The target is a MerR family transcriptional regulator from Micromonospora.

Target sequence: MNRDAYVPRRVAAAAVGVTTTTFNHWQERGWVTPDGQRRTLTTRPNKRRRGHLEYLLGDVLDAARDTKLNPRNPGRQTRILITV

Starting nanobody, numbered sequentially along the chain: DVQLVESGGGLVQPGGSLRLSCAASGRTFDAGIMGWFRQAPGKAREFVVAILLGYALHDAVSLEGRFTISRDNAKNTVYLQINSLRPEDTAVYYCASNRRFNLLRFTNLALVDYWGQGTLVTVSS

Folding the sequences together gives this model.
């Protein structure tokens, strides 16, 4: 896989089959690897669309892999209640 | 309901070039990803390159730079230009298509939605 390619957001999200909301989360806050490290997407300016970014495909692929293998950070989830 | 027909294979000398074509018929607007795989004699079928929203996504190793994918939406046709052909490029080349935008899914042979019949490329010494 050409992990060194830079692609726009729409292509990045489509490449790994995630929603724009999920991709925006990776872009804004990063994600957590299975070993507990926080990572962020590498970006560069889009030469053809001023004010837009491109994303390193390798990082996008890693984010998709890592979030599937590692339980996502629980947001404000309802806590599991112990039933009697 | 999608048919993929490859053409352009043949016998070439090392260092030569070929252009493969894959004509899609049926519901071509539903094809999220189109691309090429190849199967050398006695080997497993392997991913070569895909085109996704106008972007070429391919194996970054030795194939980059020699293989160029393009798509003509008016003709529902995908092309693979192969330059600097080597004997190890000898294989049956298969066109493939998935309806959904998911490259990770597409590179898994078991998850490909549609296959062509294949076109043979032979690079003779």
């Amino acid at each position: 896989m050409n992990r060194d390619a830079y692609v726009p957001r729409r292509v990045a999200a489509a490449a790994v089959g995630v929603t724009t909301t999920t991709f925006n989360h990776w872009q804004e806050r990063g994600w957590v690897t299975p070993d507990g490290q926080r990572r962020t997407l590498t970006t560069r300016p889009n030469k053809r669309r001023r004010g837009h970014l491109e994303y390193l495909l390798g990082d996008v692929l890693d984010a998709a892999r890592d979030t599937k293998l590692n339980p996502r950070n629980p947001g404000r989830q309802t806590r599991i209640l112990i039933t009697v | 309901d999608v048919q993929l027909v490859e053409s352009g294979g043949g016998l070439v000398q090392p260092g030569g070039s070929l252009r493969l074509s894959c004509a899609a018929s049926g519901r071509t607007f539903d094809a999220g990803i189109m691309g090429w795989f190849r199967q050398a004699p006695g080997k497993a079928r392997e991913f070569v390159v895909a085109i996704l929203l106008g972007y070429a996504l391919h194996d970054a190793v030795s194939l980059e730079g020699r293989f160029t994918i393009s798509r003509d939406n008016a003709k529902n046709t995908v092309y693979l230009q192969i330059n600097s052909l080597r004997p190890e490029d000898t294989a049956v080349y298969y066109c493939a298509s998935n309806r959904r935008f998911n490259l990770l899914r597409f590179t898994n042979l078991a998850l490909v939605d549609y296959w062509g019949q294949g076109t043979l490329v032979t690079v003779s010494s």

Nothing here has been measured: the structures and all effects on binding are a model's predictions.

The first candidate carries L52E in the binder's CDR2, where leucine rests against A14 and A15 of a target helix. Predicted binding is much weaker, and the starting design remains the running best. The model cannot place the variant with confidence. Alanines offer a carboxylate no side-chain partner, so glutamate would probably give up its water and gain little in return.

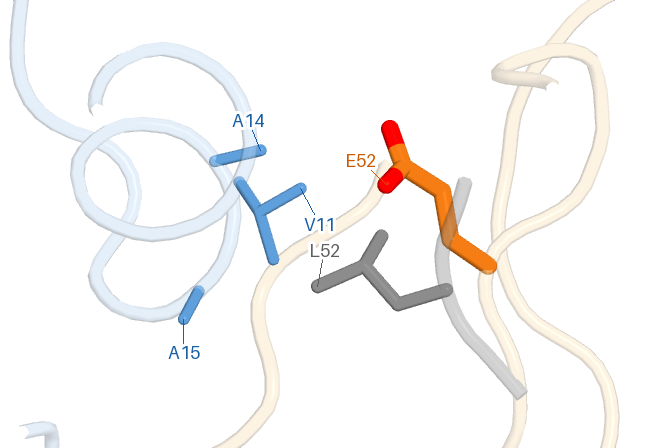
L52E overlaid on the earlier pose near target V11, A14 and A15, with the old side chain in gray, the new one in orange and target residues in blue. Each close-up shows one of several predicted models, with close polar atoms joined by dashes; some don't hold up in repeat predictions, and the text doesn't count them.

L52F replaces the same leucine, and its contact with the two target alanines, with an aromatic ring. The change is predicted to be deleterious and is dropped. Again there is no reliable pose. Hydrophobicity alone seems insufficient here, perhaps because a broad, rigid ring fits poorly against the helix.

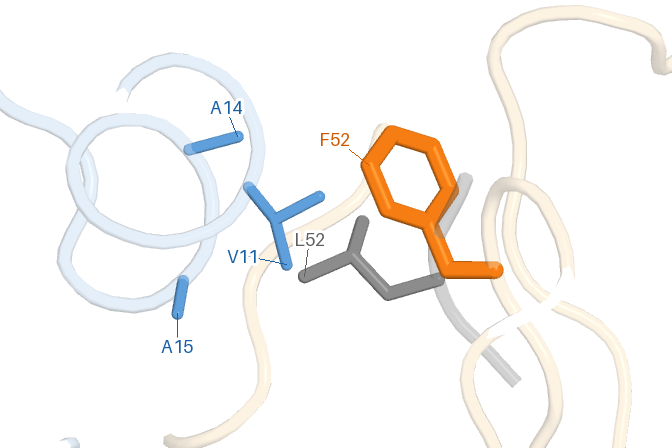
L52F beside target V11, A14 and A15.

In CDR3, N102S shortens an asparagine that lies against target G17 and shares a backbone hydrogen bond with target A14. Predicted affinity falls. The binding mode becomes uncertain, although serine has the same backbone groups to offer. The asparagine side chain may therefore help hold the loop in shape.

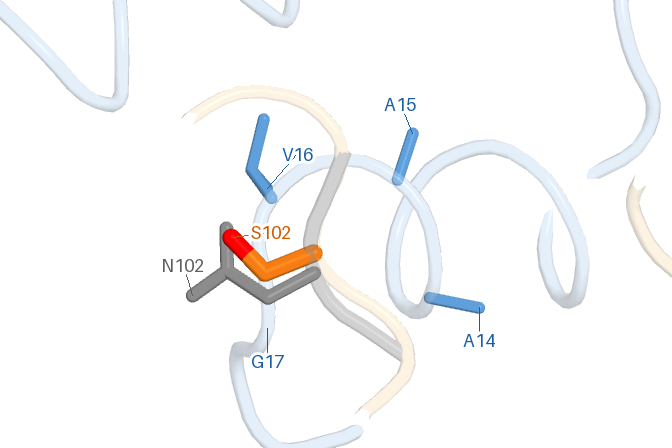
N102S superimposed on the earlier pose, with target A14, A15, V16 and G17.

D59Y alters a CDR2 aspartate that only grazes M1, the target's first residue. This candidate is predicted to bind far more weakly and is set aside. With no dependable pose, the cause is open, but a large ring may crowd the end of the target chain.

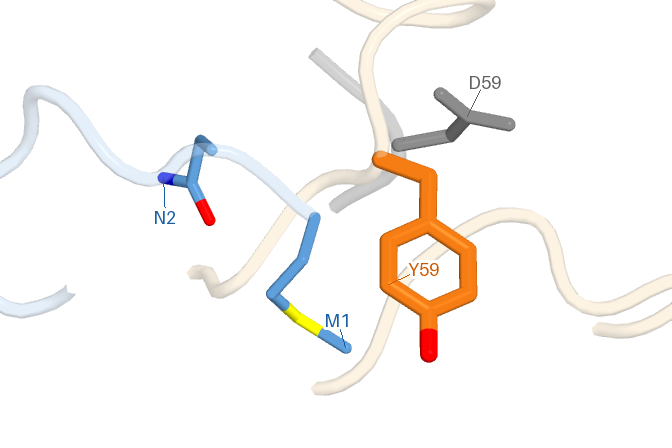
D59Y overlaid on the earlier pose near target M1 and N2.

N102G removes the side chain of the binder asparagine that meets target A14 and G17. Predicted binding is weaker, and the model settles on no trustworthy arrangement. Glycine both gives up side-chain contact and loosens the backbone, either of which could unsettle this part of CDR3.

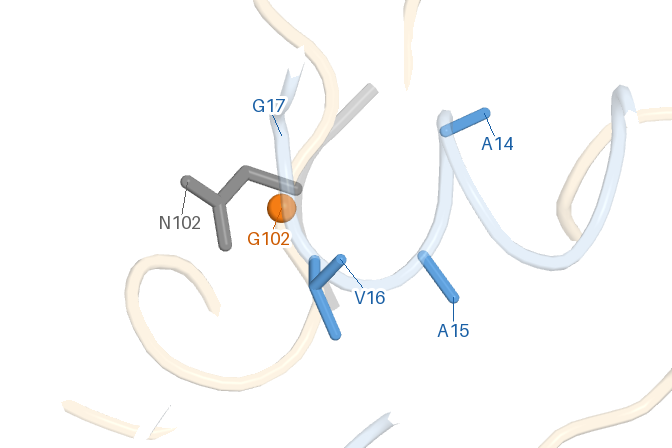
N102G with target A14, A15, V16 and G17.

The next candidate, L57Y, changes a CDR2 leucine that makes only faint contact with target N2 and the target's own L57. The change is predicted to be deleterious, so the starting design still stands. The variant has no reliable pose, and such slight original contacts do not explain the loss.

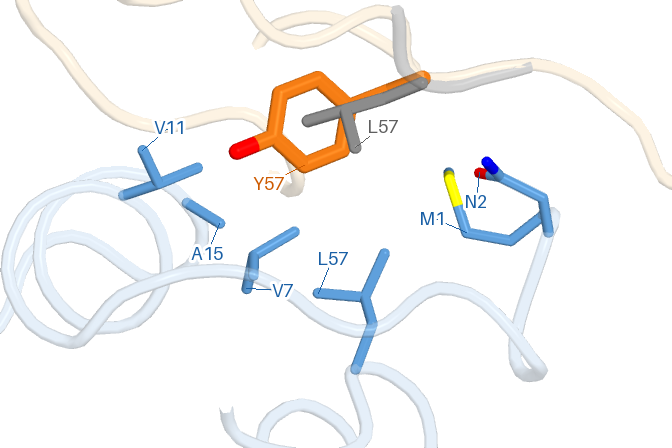
L57Y superimposed on the earlier pose among target M1, N2, V7, V11, A15 and L57.

D59G strips the side chain from the binder aspartate that brushes target M1. Predicted affinity rises, and this candidate becomes the running best. G59 forms backbone-to-backbone hydrogen bonds with target M1 and N2. In the binder's framework, V61 now lies against N2 and E64 hydrogen-bonds to it. In exchange, binder Y55 loses contact with target V7, and binder A56 and H58 give up hydrogen bonds from their backbones to the N2 side chain. Removing the carboxylate probably lets the target's N-terminus settle along the CDR2 backbone.

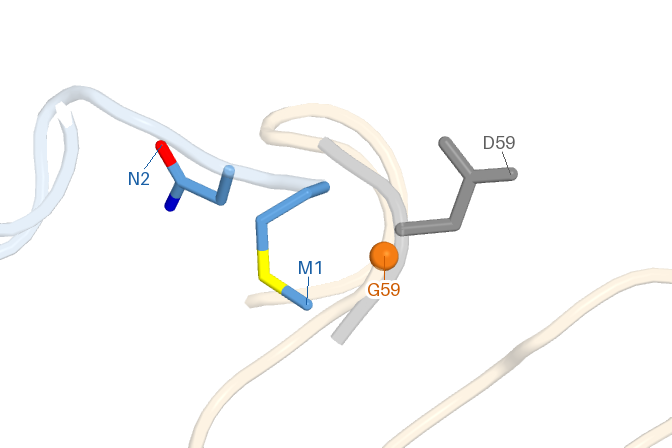
D59G beside target M1 and N2.

G59W puts the largest side chain on the glycine now paired with the backbone of target M1 and N2. Predicted binding is weaker, and glycine stays. Tryptophan lies against M1, but the backbone hydrogen bonds at this position are gone. The ring appears to obstruct a pairing that is worth more than its own nonpolar contact.

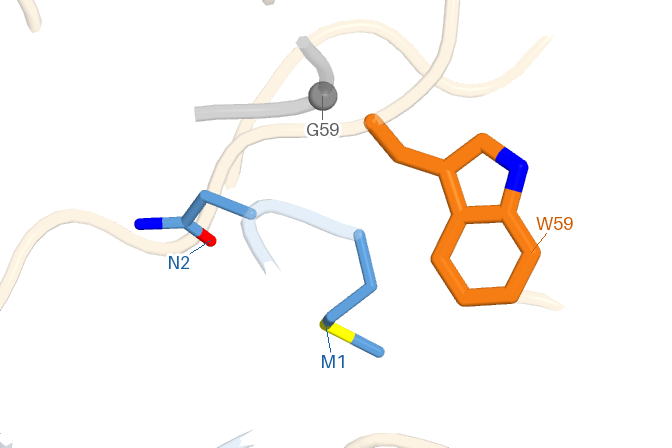
G59W beside target M1 and N2.

L52M exchanges the binder leucine over target A14 and A15 for an unbranched side chain. The change is predicted to be beneficial and joins D59G in the running best. Methionine keeps both alanine contacts and reaches target V11, while L104 in CDR3 gains a backbone hydrogen bond with target A15. Unlike glutamate it is nonpolar, and unlike phenylalanine it is slender and flexible, which probably lets it follow the helix surface.

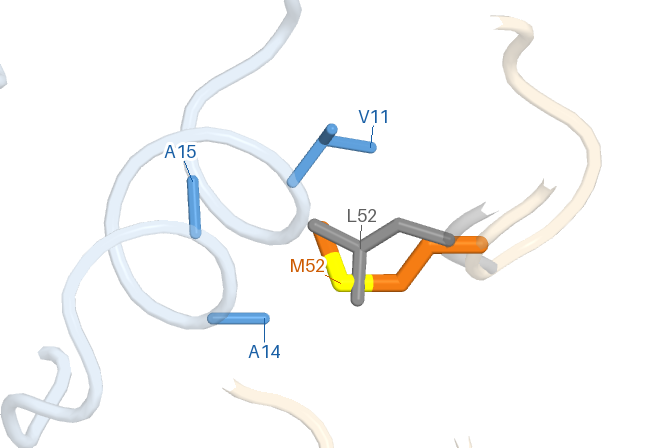
L52M with target V11, A14 and A15.

In this running best, binder N102 only skims target A14, A15, V16 and G17. N102K gives it a long, positively charged side chain. Predicted affinity falls sharply, and the change is discarded. Lysine does make closer contact with V16 and G17, but neither can balance its charge. Closer contact evidently need not mean a better fit.

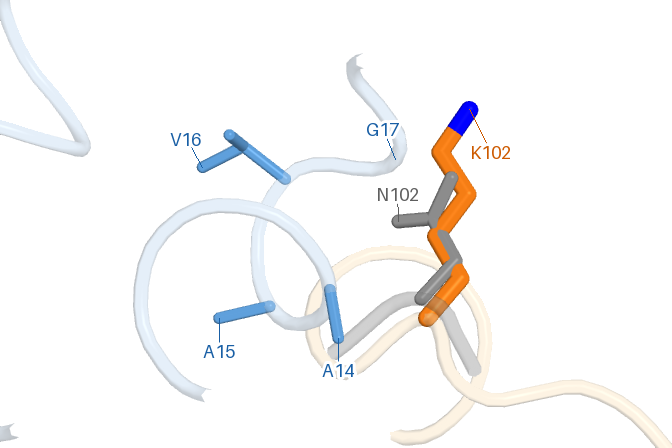
N102K with target A14, A15, V16 and G17.

G59D restores the original aspartate in place of the glycine that hydrogen-bonds to target M1 and N2, this time with M52 present. Predicted binding is much weaker, so glycine is retained. Aspartate merely grazes M1, and its backbone no longer pairs with the target. Binder Y55 regains target V7, but framework F47 loses its contact with M1, and V61 and E64 both let go of N2. This largely reverses the earlier rearrangement and supports the idea that aspartate disfavors the paired arrangement.

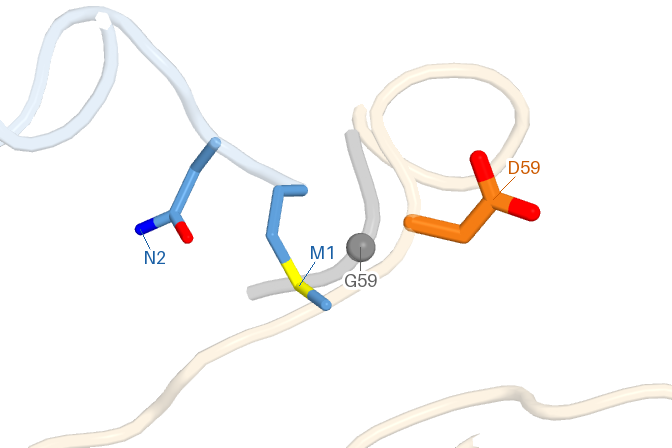
G59D beside target M1 and N2.

Next door in CDR2, H58F replaces a histidine whose backbone hydrogen-bonds to that of target N2. The change is predicted to be neutral, and the running best keeps its histidine. Phenylalanine makes the same bond, which suggests that the main chain does the work here and the ring's polarity matters little.

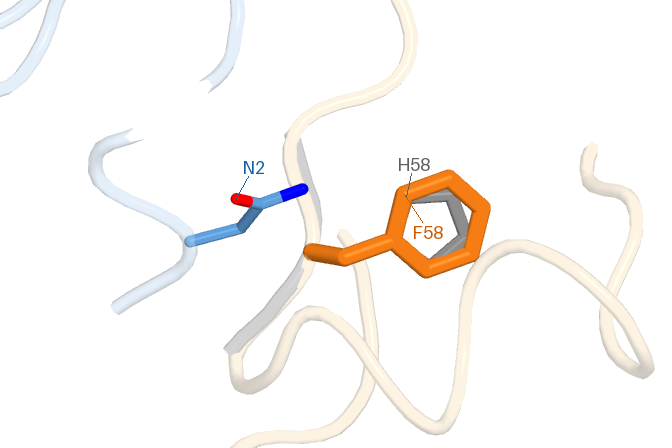
H58F beside target N2.

L103T changes a CDR3 leucine that nestles against target M1 and A15 and also bonds to the A15 backbone. Predicted affinity drops steeply, and leucine stays. The model finds no convincing pose. Threonine is shorter, more polar and branched close to the backbone, so it probably cannot bridge the target's N-terminus and helix as leucine does.

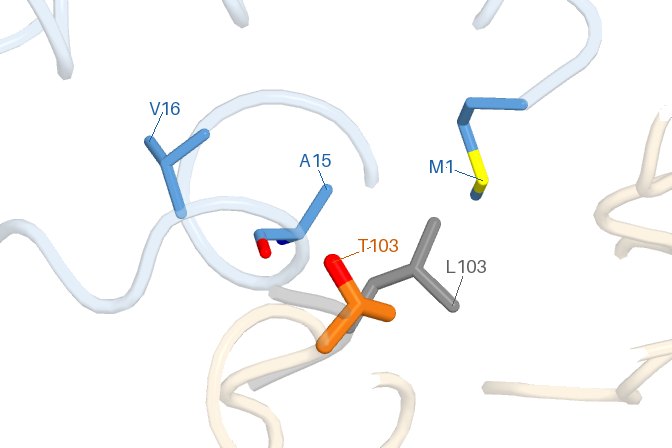
L103T overlaid on the earlier pose near target M1, A15 and V16.

G59N places an amide on the binder glycine that pairs with target M1 and N2. Predicted binding is about the same, and the running best is unchanged. Asparagine preserves the backbone pairing and adds a side-chain hydrogen bond to the M1 backbone, with no net benefit. Glycine is thus not essential. Since asparagine and aspartate are nearly the same size, aspartate's problem is likely its charge or its inability to donate that bond.

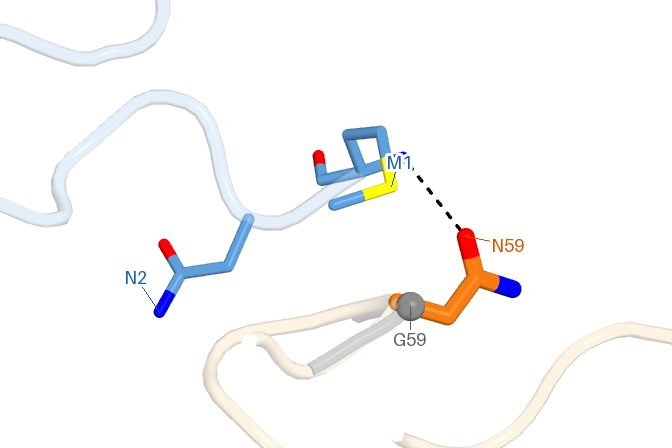
G59N beside target M1 and N2.

N102E introduces a negative charge at the binder asparagine that lightly touches target A14 through G17. It is predicted to be deleterious and is not kept. Like lysine, glutamate lies against V16 and G17. With both charges disfavored, a long, charged side chain seems ill suited to this uncharged end of the helix.

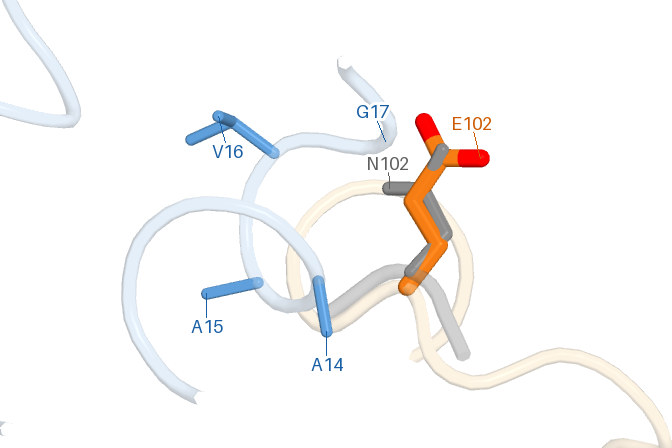
N102E with target A14, A15, V16 and G17.

N102S is tried again, now alongside M52 and G59, where the asparagine has only glancing contact with target A14 through G17. Predicted affinity falls here too, and asparagine remains. Serine skims the same residues, so the contacts do not account for the difference. A role for asparagine in shaping CDR3 would fit every replacement tried, but remains an inference.

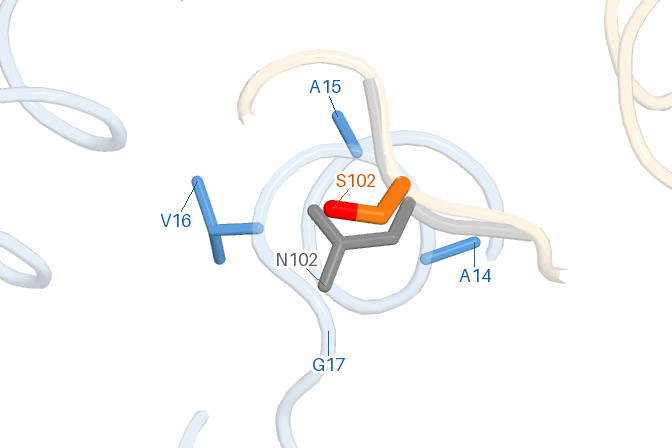
N102S in the later design, with target A14, A15, V16 and G17.

F101N swaps a CDR3 ring for a small polar side chain. This phenylalanine rested against target A14 in the starting design but hardly reaches it in the running best. Predicted binding is stronger, and the change is carried forward. Asparagine touches A14 just as lightly, so the contacts offer no explanation. Possibly a polar residue suits a largely exposed position, or favors a useful loop conformation.

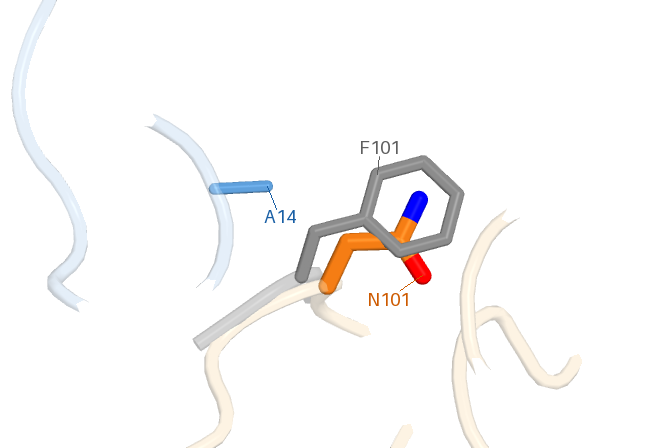
F101N beside target A14.

The best design overall combines L52M+D59G+F101N. Its predicted binding is much stronger than that of the starting nanobody, and its interface is modelled with confidence.

Final sequence: DVQLVESGGGLVQPGGSLRLSCAASGRTFDAGIMGWFRQAPGKAREFVVAIMLGYALHGAVSLEGRFTISRDNAKNTVYLQINSLRPEDTAVYYCASNRRNNLLRFTNLALVDYWGQGTLVTVSS

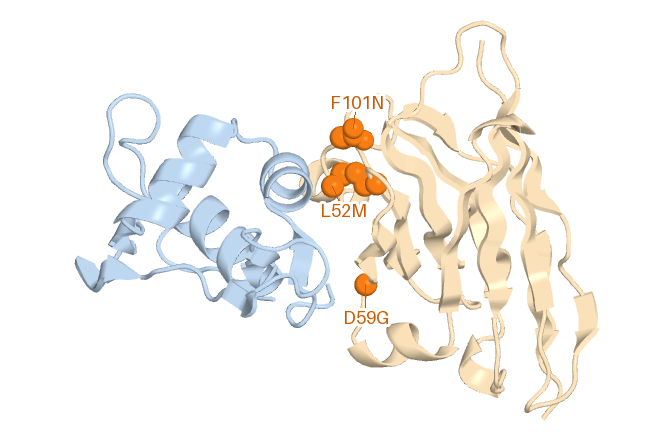
The whole final complex, with the target in pale blue, the binder in pale orange and the side chains that differ from the start as orange spheres.

The predictions favor a binder that covers the target's helix with nonpolar side chains and pairs with its N-terminus through the backbone. On the helix, binder M52 covers A14 and A15, L53 meets R10 and V11, and Y55 lies against V11 and nearby P8. Position 52 does best with a flexible, nonpolar side chain, and worse with glutamate or phenylalanine. In CDR3, L103 spans target M1 and A15, L104 contacts target V16 and L61, and both hydrogen-bond to the A15 backbone. Leucine is strongly preferred to threonine at 103, while binder positions 53, 55 and 104 were never varied.

At the target's N-terminus, the backbones of binder residues 58 and 59 pair with M1 and N2, supported by framework F47, V61 and E64. Position 58 accepts histidine or phenylalanine. Position 59 favors glycine or asparagine, with aspartate and large aromatic rings best avoided. At the edge of the interface, the predictions favor leucine over tyrosine at binder position 57, asparagine over phenylalanine at 101, and keeping asparagine at 102, where smaller and charged replacements alike lower predicted affinity.